# Side-chain replacements in a minibinder against a DUF3037 protein

The target was the DUF3037 domain-containing protein of *Glaesserella parasuis*.

Target sequence: MNEGLLYSFIRYRPYIETEEFANVGILICNPDKKELKYRLVEANNERVNHFFNKQKNFNIIRDVLNNELDYITHQSFDLKDNDEMIRFFYNYTDRKEGVIQYSSPRILVSDNSEMELDRLFSSYI

Starting binder sequence: DRRRRRRRVRFLLRILLFRFKLIFLSFKFQYDNNNDDDDDDERLRRIIERAKAVFEKEVERFFEFVGDDYDDDDVGEIGDYFRAVVQ

The two are predicted to dock like this:
């Protein structure tokens, strides 16, 4: 049974004292294919720079996050089945603290994660 | 099989270690950002306690997901990273 795609917004929240954040990317999962894809804004992103005034810190955080997400999306998963991939996605995106957080996962009815990733990124990032 | 379970654990452990690196940077930037009106000792203490809580939550997520598939080397590697961040 095709259960569709899961996706979450990647959020940059650099200040503990405020509730300010920017969506800086998308992480998307096809559990049936054990597949993850992601896209982040580029380094020196003008919106982040305009809003948060510490672009050097963002660039450092972005680079570290990019390495993590590259590892996750380019490595084989030896997870048992699509249920475990779903569990992984919810576990991975359950981040309520820190400078990188994720929105609660949302569901898309689609089998084309690359197309949906591009559409979501263009629409919301 | 045992090799797949081992590869699964190593994959998940690597992700945990990437998360530790990100937590460390978050701690460093928050300590360097002197926007808090509290004295330096109290601010440092709160930042350290939050970093410890985040590390502990990440370790909890790891073990919850991995179940019984880890070994003593995995536990040791996690302990080494935790001590490095806490110290």
């Amino acid at each position: 049974m095709n259960e569709g795609l899961l996706y979450s917004f990647i959020r940059y929240r650099p200040y503990i004292e405020t509730e300010e954040f920017a969506n800086v990317g998308i992480l998307i999962c096809n559990p049936d294919k054990k597949e993850l894809k992601y896209r982040l804004v580029e380094a020196n992103n003008e919106r982040v720079n305009h809003f948060f005034n510490k672009q050097k810190n963002f660039n450092i955080i972005r680079d570290v996050l990019n390495n993590e997400l590259d590892y996750i999306t380019h490595q084989s998963f030896d997870l048992k089945d699509n249920d475990e991939m779903i569990r992984f996605f919810y576990n991975y995106t359950d981040r309520k603290e820190g400078v990188i957080q994720y929105s609660s996962p949302r569901i898309l009815v689609s089998d084309n994660s690359e197309m949906e990733l591009d559409r979501l990124f263009s629409s919301y990032i | 099989d045992r090799r797949r379970r081992r590869r699964r654990v190593r994959f998940l452990l690597r992700i945990l270690l990437f998360r530790f690196k990100l937590i460390f940077l978050s701690f460093k930037f928050q300590y360097d950002n002197n926007n808090d009106d509290d004295d330096d000792d109290e601010r440092l203490r709160r930042i350290i306690e939050r970093a410890k809580a985040v590390f502990e939550k990440e370790v909890e997520r790891f073990f919850e997901f991995v179940g019984d598939d880890y070994d003593d080397d995995d536990v040791g590697e996690i302990g080494d990273y935790f001590r490095a961040v806490v110290q």

All structures and binding outcomes described here were computed, and none was measured.

## F29M

The F29M variant was predicted to bind about as well as the starting design, which remained the running best. In the binder's first helix, Phe29 had rested against the target's Asn57, Ile60 and Ile61. Methionine kept Asn57 but exchanged the isoleucines for the target's Tyr12, Pro14 and Val99. A flexible nonpolar chain apparently found enough neighboring surface to make up for the ring.

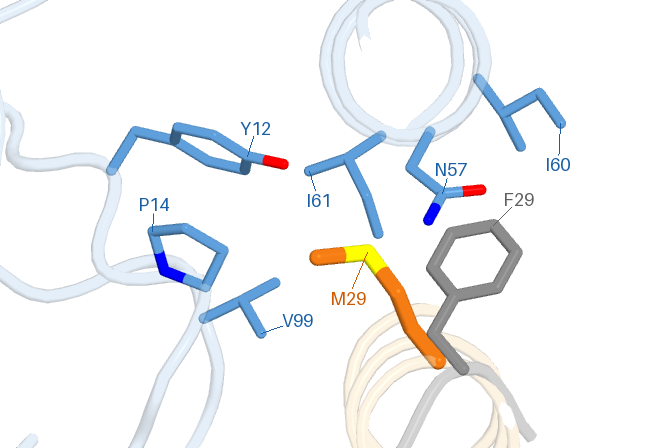
F29M, with the old side chain in gray, the new one in orange, and target residues including Pro14, Asn57, Ile60, Ile61 and Val99 in blue. In every panel, a dashed line is a polar contact in that particular model; the text follows the consensus of the predictions, so the two can differ.

## R10L and R61S

In the candidate with R10L and R61S, predicted recognition of the target was poorer. Binder Arg10 had only grazed target Tyr71, and leucine made no lasting contact. On the binder's second helix, Arg61 had formed a salt bridge and a backbone hydrogen bond with target Asp94, whereas serine bonded to target Asn91. The lost charge pair seemed the likelier cause, although the replacements were not tested separately.

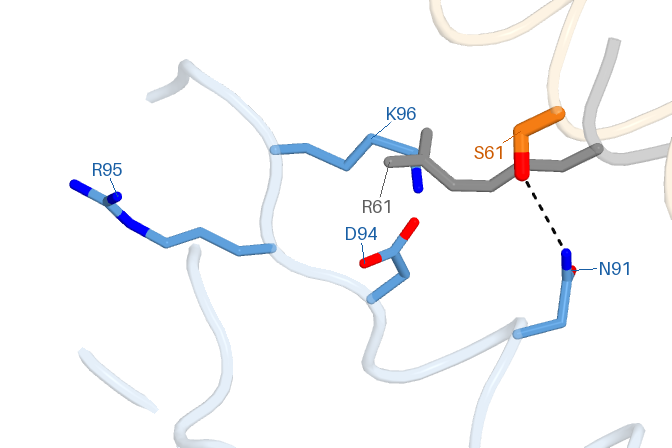
R61S beside the target's Asn91, Asp94, Arg95 and Lys96.

## F29L

With F29L in place, the modelled binder plausibly held the target about as well as before. Leucine retained the target's Asn57 and Ile61 but gave up Ile60, while binder Asn33 gained a hydrogen bond to target Asn57. Together with the methionine result, this suggested that a sizeable nonpolar side chain sufficed here without being aromatic. The replacement was not carried forward.

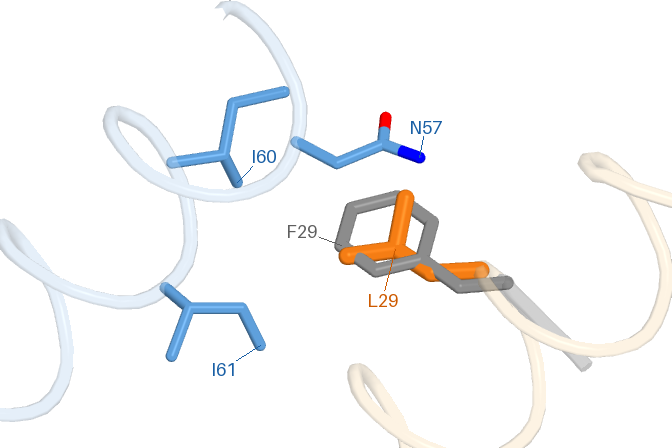
F29L with the target's Asn57, Ile60 and Ile61.

## F11L and R61E

The variant combining F11L and R61E probably bound the target worse, according to the prediction. Phe11, on the binder's first helix, had nestled among the target's Tyr71, Ile72, Gln75, Phe77 and Phe88, of which the smaller leucine reached only Gln75 and Phe77. Glutamate at binder position 61 paired with target Lys96 but placed a negative charge beside target Asp94. Either reduced packing or repulsion could have been responsible.

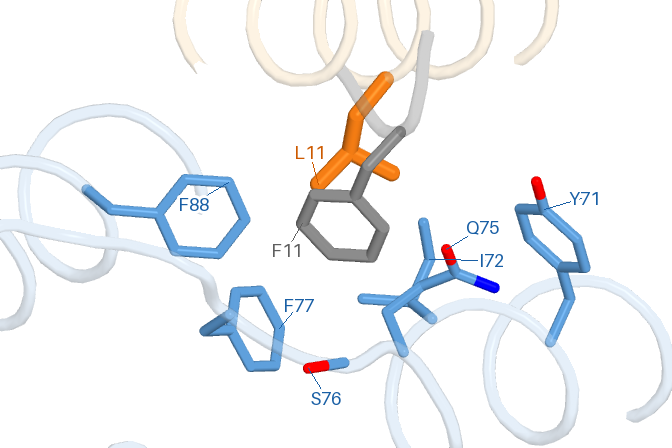
F11L among target residues including Tyr71, Ile72, Gln75, Phe77 and Phe88.

## L22V

The L22V variant showed essentially unchanged computed binding and was not retained. Leu22, on the binder's first helix, had touched the target's Ile61 and Val64. The shorter valine kept Ile61 and met target Ile100 in place of Val64. Nearby, binder Ser26 settled against target Gly98 and formed a hydrogen bond to the backbone of target Val99, which may have offset the loss of bulk.

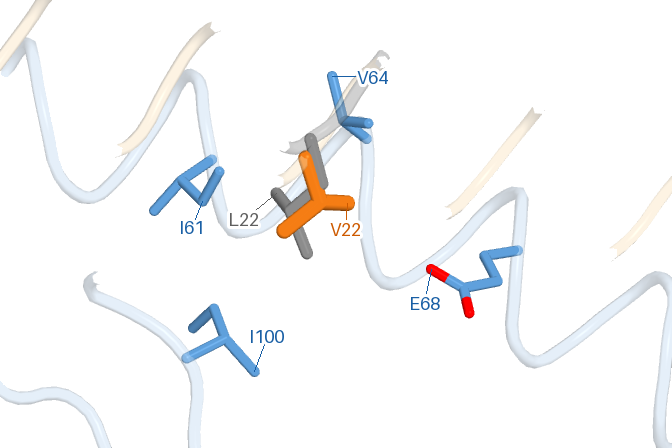
L22V with the target's Ile61, Val64, Glu68 and Ile100.

## F11L and D36L

Carrying F11L and D36L, the modelled complex appeared less stable than the running best. Position 36 lay in a binder loop and had no persistent target contact as either residue. Binder Leu11 reached the target's Tyr71, Gln75 and Phe77 but again missed Ile72 and Phe88. The repeated decline suggested that this largely aromatic patch needed the broad phenylalanine ring, though an indirect effect of the loop replacement could not be excluded.

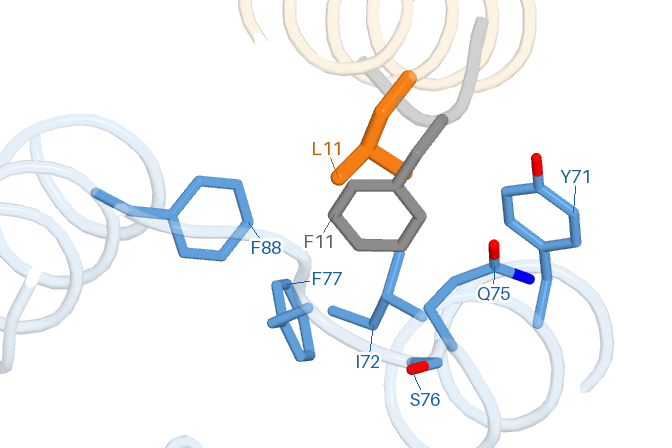
F11L shown with the target's Tyr71, Ile72, Gln75, Ser76, Phe77 and Phe88.

## R14K

The R14K variant was predicted to be a stronger binder, and it became the running best. Arginine and lysine both lay against target Tyr71 from the binder's first helix, so the local contacts did not explain the gain. Elsewhere, binder Arg19 acquired a hydrogen bond to the backbone of target Ile100, and binder Lys57 met target Glu97, although binder Glu58 also came near that like charge. A small adjustment of the whole interface may have contributed.

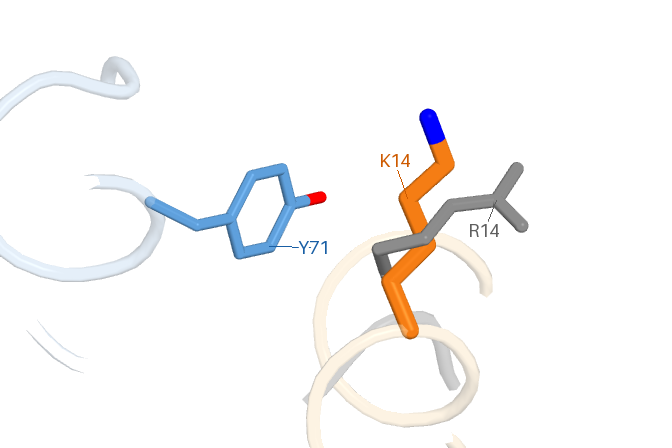
R14K beside the target's Tyr71.

## F18D

In the F18D variant, built on the design containing Lys14, predicted recognition was poorer. Binder Phe18 had spread its ring across Asn67, Glu68 and Tyr71 of a target helix. Aspartate touched only Glu68, itself an acid, and binder Arg19 lost its salt bridge to that residue. A short, negatively charged side chain probably suited this surface in neither size nor charge.

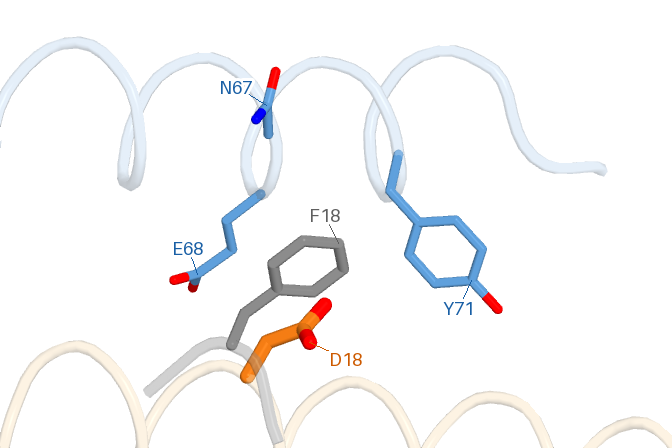
F18D with the target's Asn67, Glu68 and Tyr71.

## R61I

With R61I in place, the modelled binder plausibly held the target less well. In the running best, binder Arg61 had formed salt bridges with the target's Asp94 and Glu97, as well as a hydrogen bond to the Asp94 backbone. Isoleucine could supply none of these and merely brushed the target's Asn91 and Arg95. This single replacement supported what the serine and glutamate candidates had implied: the acidic groups of this target loop seemed to favor a long, positively charged hydrogen-bond donor.

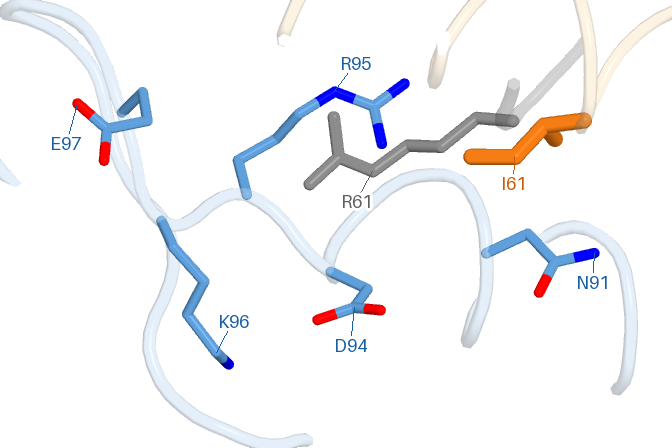
R61I beside the target's Asn91, Asp94, Arg95, Lys96 and Glu97.

## I15L

The I15L variant probably bound the target about equally well, by the computed estimate, and the running best stood. Ile15, on the binder's first helix, had sat among the target's Tyr71, Ile72, Phe88 and Tyr92. Leucine preserved the last three and traded Tyr71 for target Glu68. The pocket apparently tolerated a change in branching between two nonpolar residues of equal size.

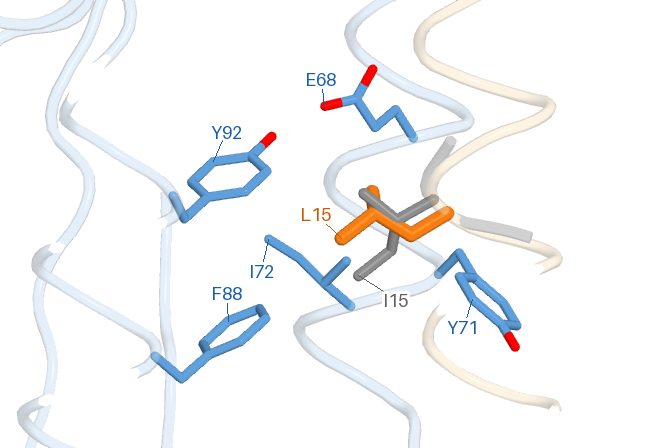
I15L among the target's Glu68, Tyr71, Ile72, Phe88 and Tyr92.

## F65V

The F65V candidate showed reduced predicted binding. From the binder's second helix, Phe65 had covered the target's Leu79, Arg87, Phe88 and Asn91. Valine made only glancing contact with Asn91, and binder Arg4 and Arg7 also lost some of their contacts with target Asp78. Nonpolar character alone seemed insufficient here, presumably because valine lacked the reach of the ring.

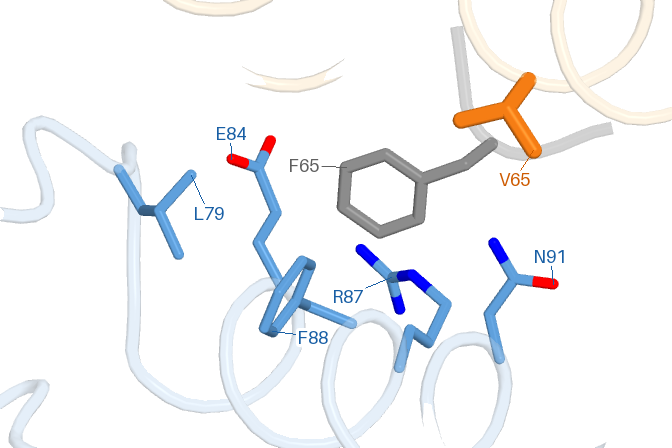
F65V with the target's Leu79, Glu84, Arg87, Phe88 and Asn91.

## F11I and K21Y

Carrying F11I and K21Y, the modelled complex appeared far less stable than the running best. Of the five target residues that had surrounded binder Phe11, isoleucine retained only Gln75, and the salt bridge between binder Arg7 and target Asp78 disappeared. Tyrosine at binder position 21 lay against target Val64, as lysine had. The contacts therefore pointed toward position 11, in keeping with both F11L candidates, although the tyrosine's share of this large decline could not be separated.

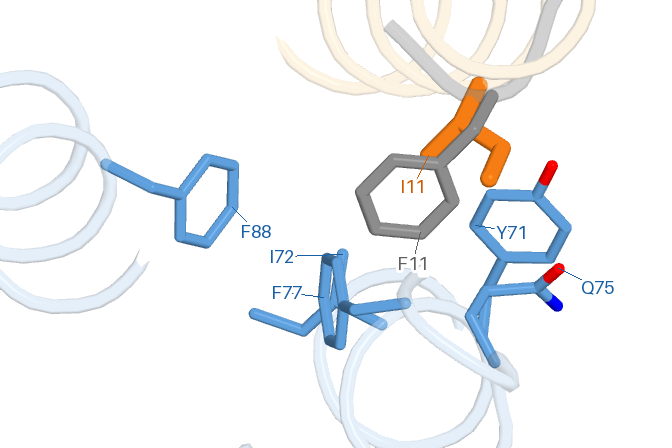
F11I among the target's Tyr71, Ile72, Gln75, Phe77 and Phe88.

## Q30R

The Q30R variant was predicted to be a weaker binder than the running best. Gln30, late in the binder's first helix, had leaned on target Ile16. Arginine kept that contact and added packing and a backbone hydrogen bond with target Gly98, but it brought a positive charge close to target Arg13. Binder Arg19 also lost its bond to the backbone of target Ile100. Repulsion and these wider shifts may have outweighed the added contacts.

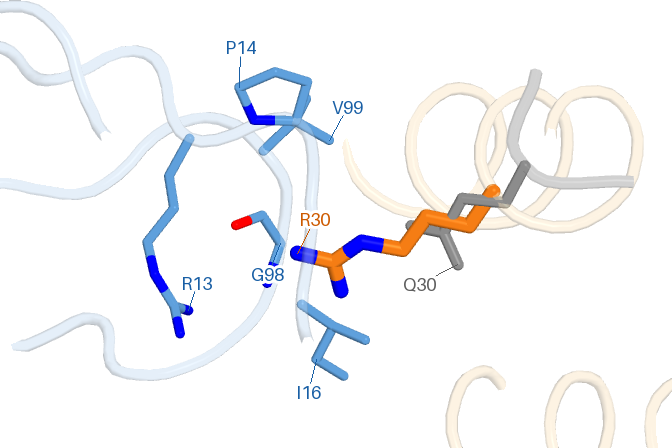
Q30R with the target's Arg13, Pro14, Ile16, Gly98 and Val99.

## R7I

In the R7I candidate, computed recognition of the target was poorer. Near the start of the binder's first helix, Arg7 had rested against target Asp78 and formed a salt bridge with it. Isoleucine scarcely reached the aspartate, and binder Arg4 lost its hydrogen bond to the backbone of the same residue. The likely cost was leaving an acidic group without its positive partner.

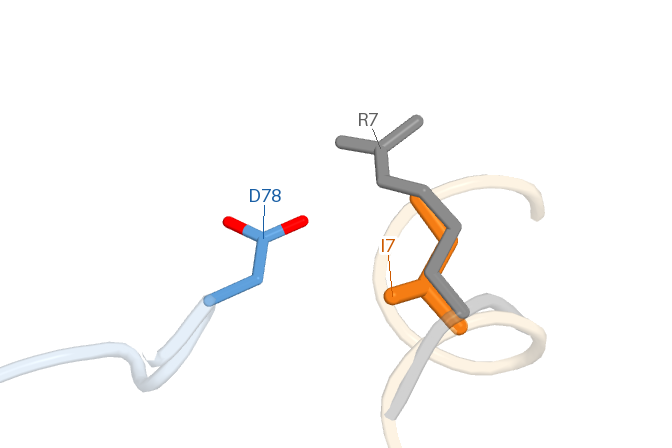
R7I beside the target's Asp78.

## L25P

With L25P in place, the binder plausibly bound the target worse in the prediction. Binder Leu25 had made nonpolar contact with the target's Ile60 and Val64, whereas proline only skimmed target Ile61. Binder Lys21, one turn away, also lost touch with Val64. Because proline lacks the backbone amide hydrogen that sustains a helix, distortion of the binder's first helix may have compounded the lost packing.

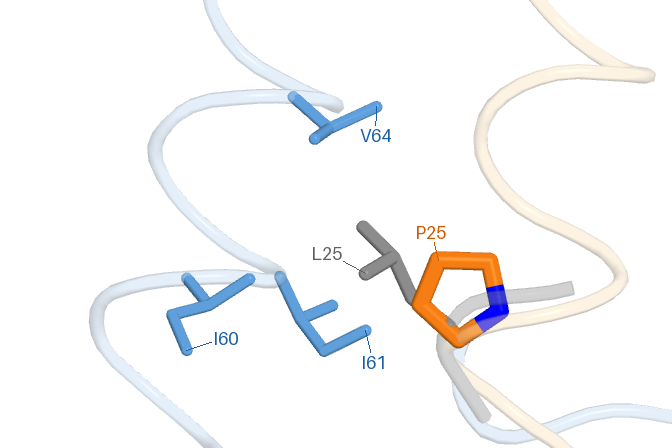
L25P with the target's Ile60, Ile61 and Val64.

## I15T and R19Q

The variant combining I15T and R19Q probably bound the target better, as computed, and became the running best with Lys14 retained. Threonine at binder position 15 gave up target Tyr71 but still touched the target's Ile72, Phe88 and Tyr92. One turn along the helix, binder Arg19 had formed a salt bridge with target Glu68 and a hydrogen bond to the backbone of target Ile100, at the price of lying beside the like charge of target Arg95. Neutral glutamine surrendered both bonds and rested against the target's Tyr92 and Arg95. Relief of that repulsion was a reasonable explanation, but neither replacement was tried alone, so the gain belonged to the pair.

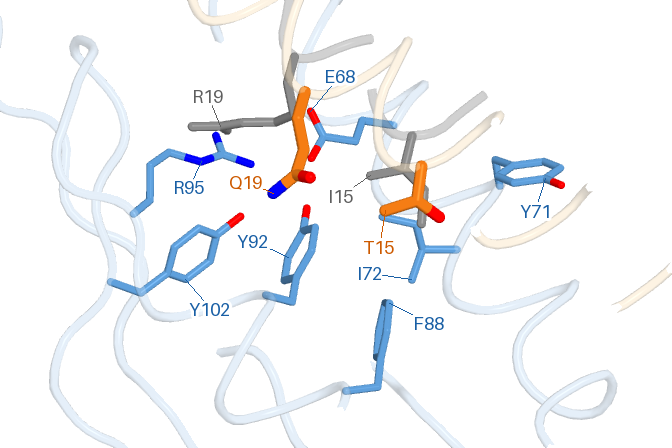
I15T and R19Q among target residues including Glu68, Tyr71, Ile72, Phe88, Tyr92 and Arg95.

## K21G and Q30E

The candidate bearing K21G and Q30E showed reduced predicted binding relative to the new running best. Glycine removed the contact between binder Lys21 and target Val64. Binder Gln30 had lain against the target's Ile16 and Val99, while glutamate kept only a faint touch on Ile16. The salt bridge from binder Arg50 to target Glu97 was lost as well. Either a helix loosened by glycine or a charge placed beside nonpolar residues could have accounted for the decline.

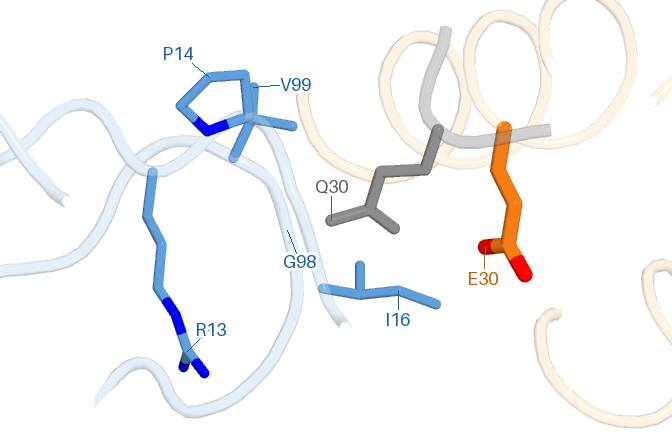
Q30E with the target's Arg13, Pro14, Ile16, Gly98 and Val99.

## K21G and F29L

Carrying K21G and F29L, the modelled complex appeared about as stable as the running best, and neither replacement was kept. Binder Gly21 again had no lasting target contact, and binder Leu29 again held the target's Asn57 and Ile61 without Ile60. Since F29L alone had been neutral in the starting design, the lysine at position 21 seemed dispensable. By inference, Q30E was the likelier source of the preceding decline.

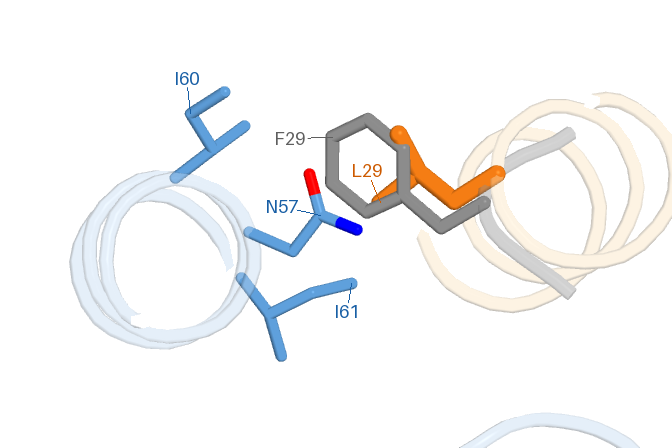
F29L beside the target's Asn57, Ile60 and Ile61.

## The design with R14K, I15T and R19Q

The best design overall carried R14K, I15T and R19Q. It was predicted to bind far better than the starting design, and its interface was modelled with confidence.

Final binder sequence: DRRRRRRRVRFLLKTLLFQFKLIFLSFKFQYDNNNDDDDDDERLRRIIERAKAVFEKEVERFFEFVGDDYDDDDVGEIGDYFRAVVQ

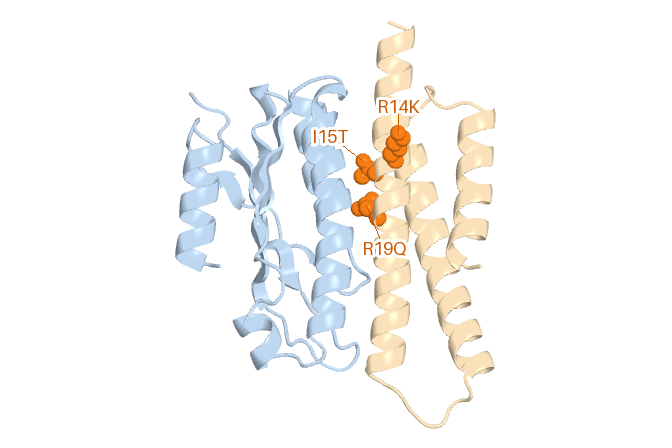
The whole final complex, with the target in pale blue, the binder in pale orange, and the side chains that differ from the start as orange spheres.

## What the predictions favored

The predictions favored three aromatic anchors on the binder: Phe11 among the target's Tyr71, Ile72 and Phe88; Phe18 across the target's Asn67, Glu68 and Tyr71; and Phe65 against the target's Arg87, Phe88 and Asn91. Every candidate that put a smaller side chain at one of these positions fared worse. Arginine was preferred where the binder faced acidic loop residues, at position 7 opposite target Asp78 and at position 61 opposite target Asp94.

Near the target's own arginines, neutral polar side chains appeared more suitable. Binder Gln19, beside target Arg95, was favored in combination with Thr15, and binder Gln30 did better than arginine and, by inference, glutamate. Lysine was preferred to arginine at binder position 14, for reasons the contacts left unclear.

The nonpolar stretch of the target around Ile60, Ile61 and Val64 was more forgiving, accepting leucine or valine at binder position 22 and phenylalanine, methionine or leucine at position 29. The changes to avoid, on these predictions, were shrinking the aromatic anchors, removing the arginines at positions 7 and 61, introducing a charge at position 30, and putting proline in place of the helical Leu25.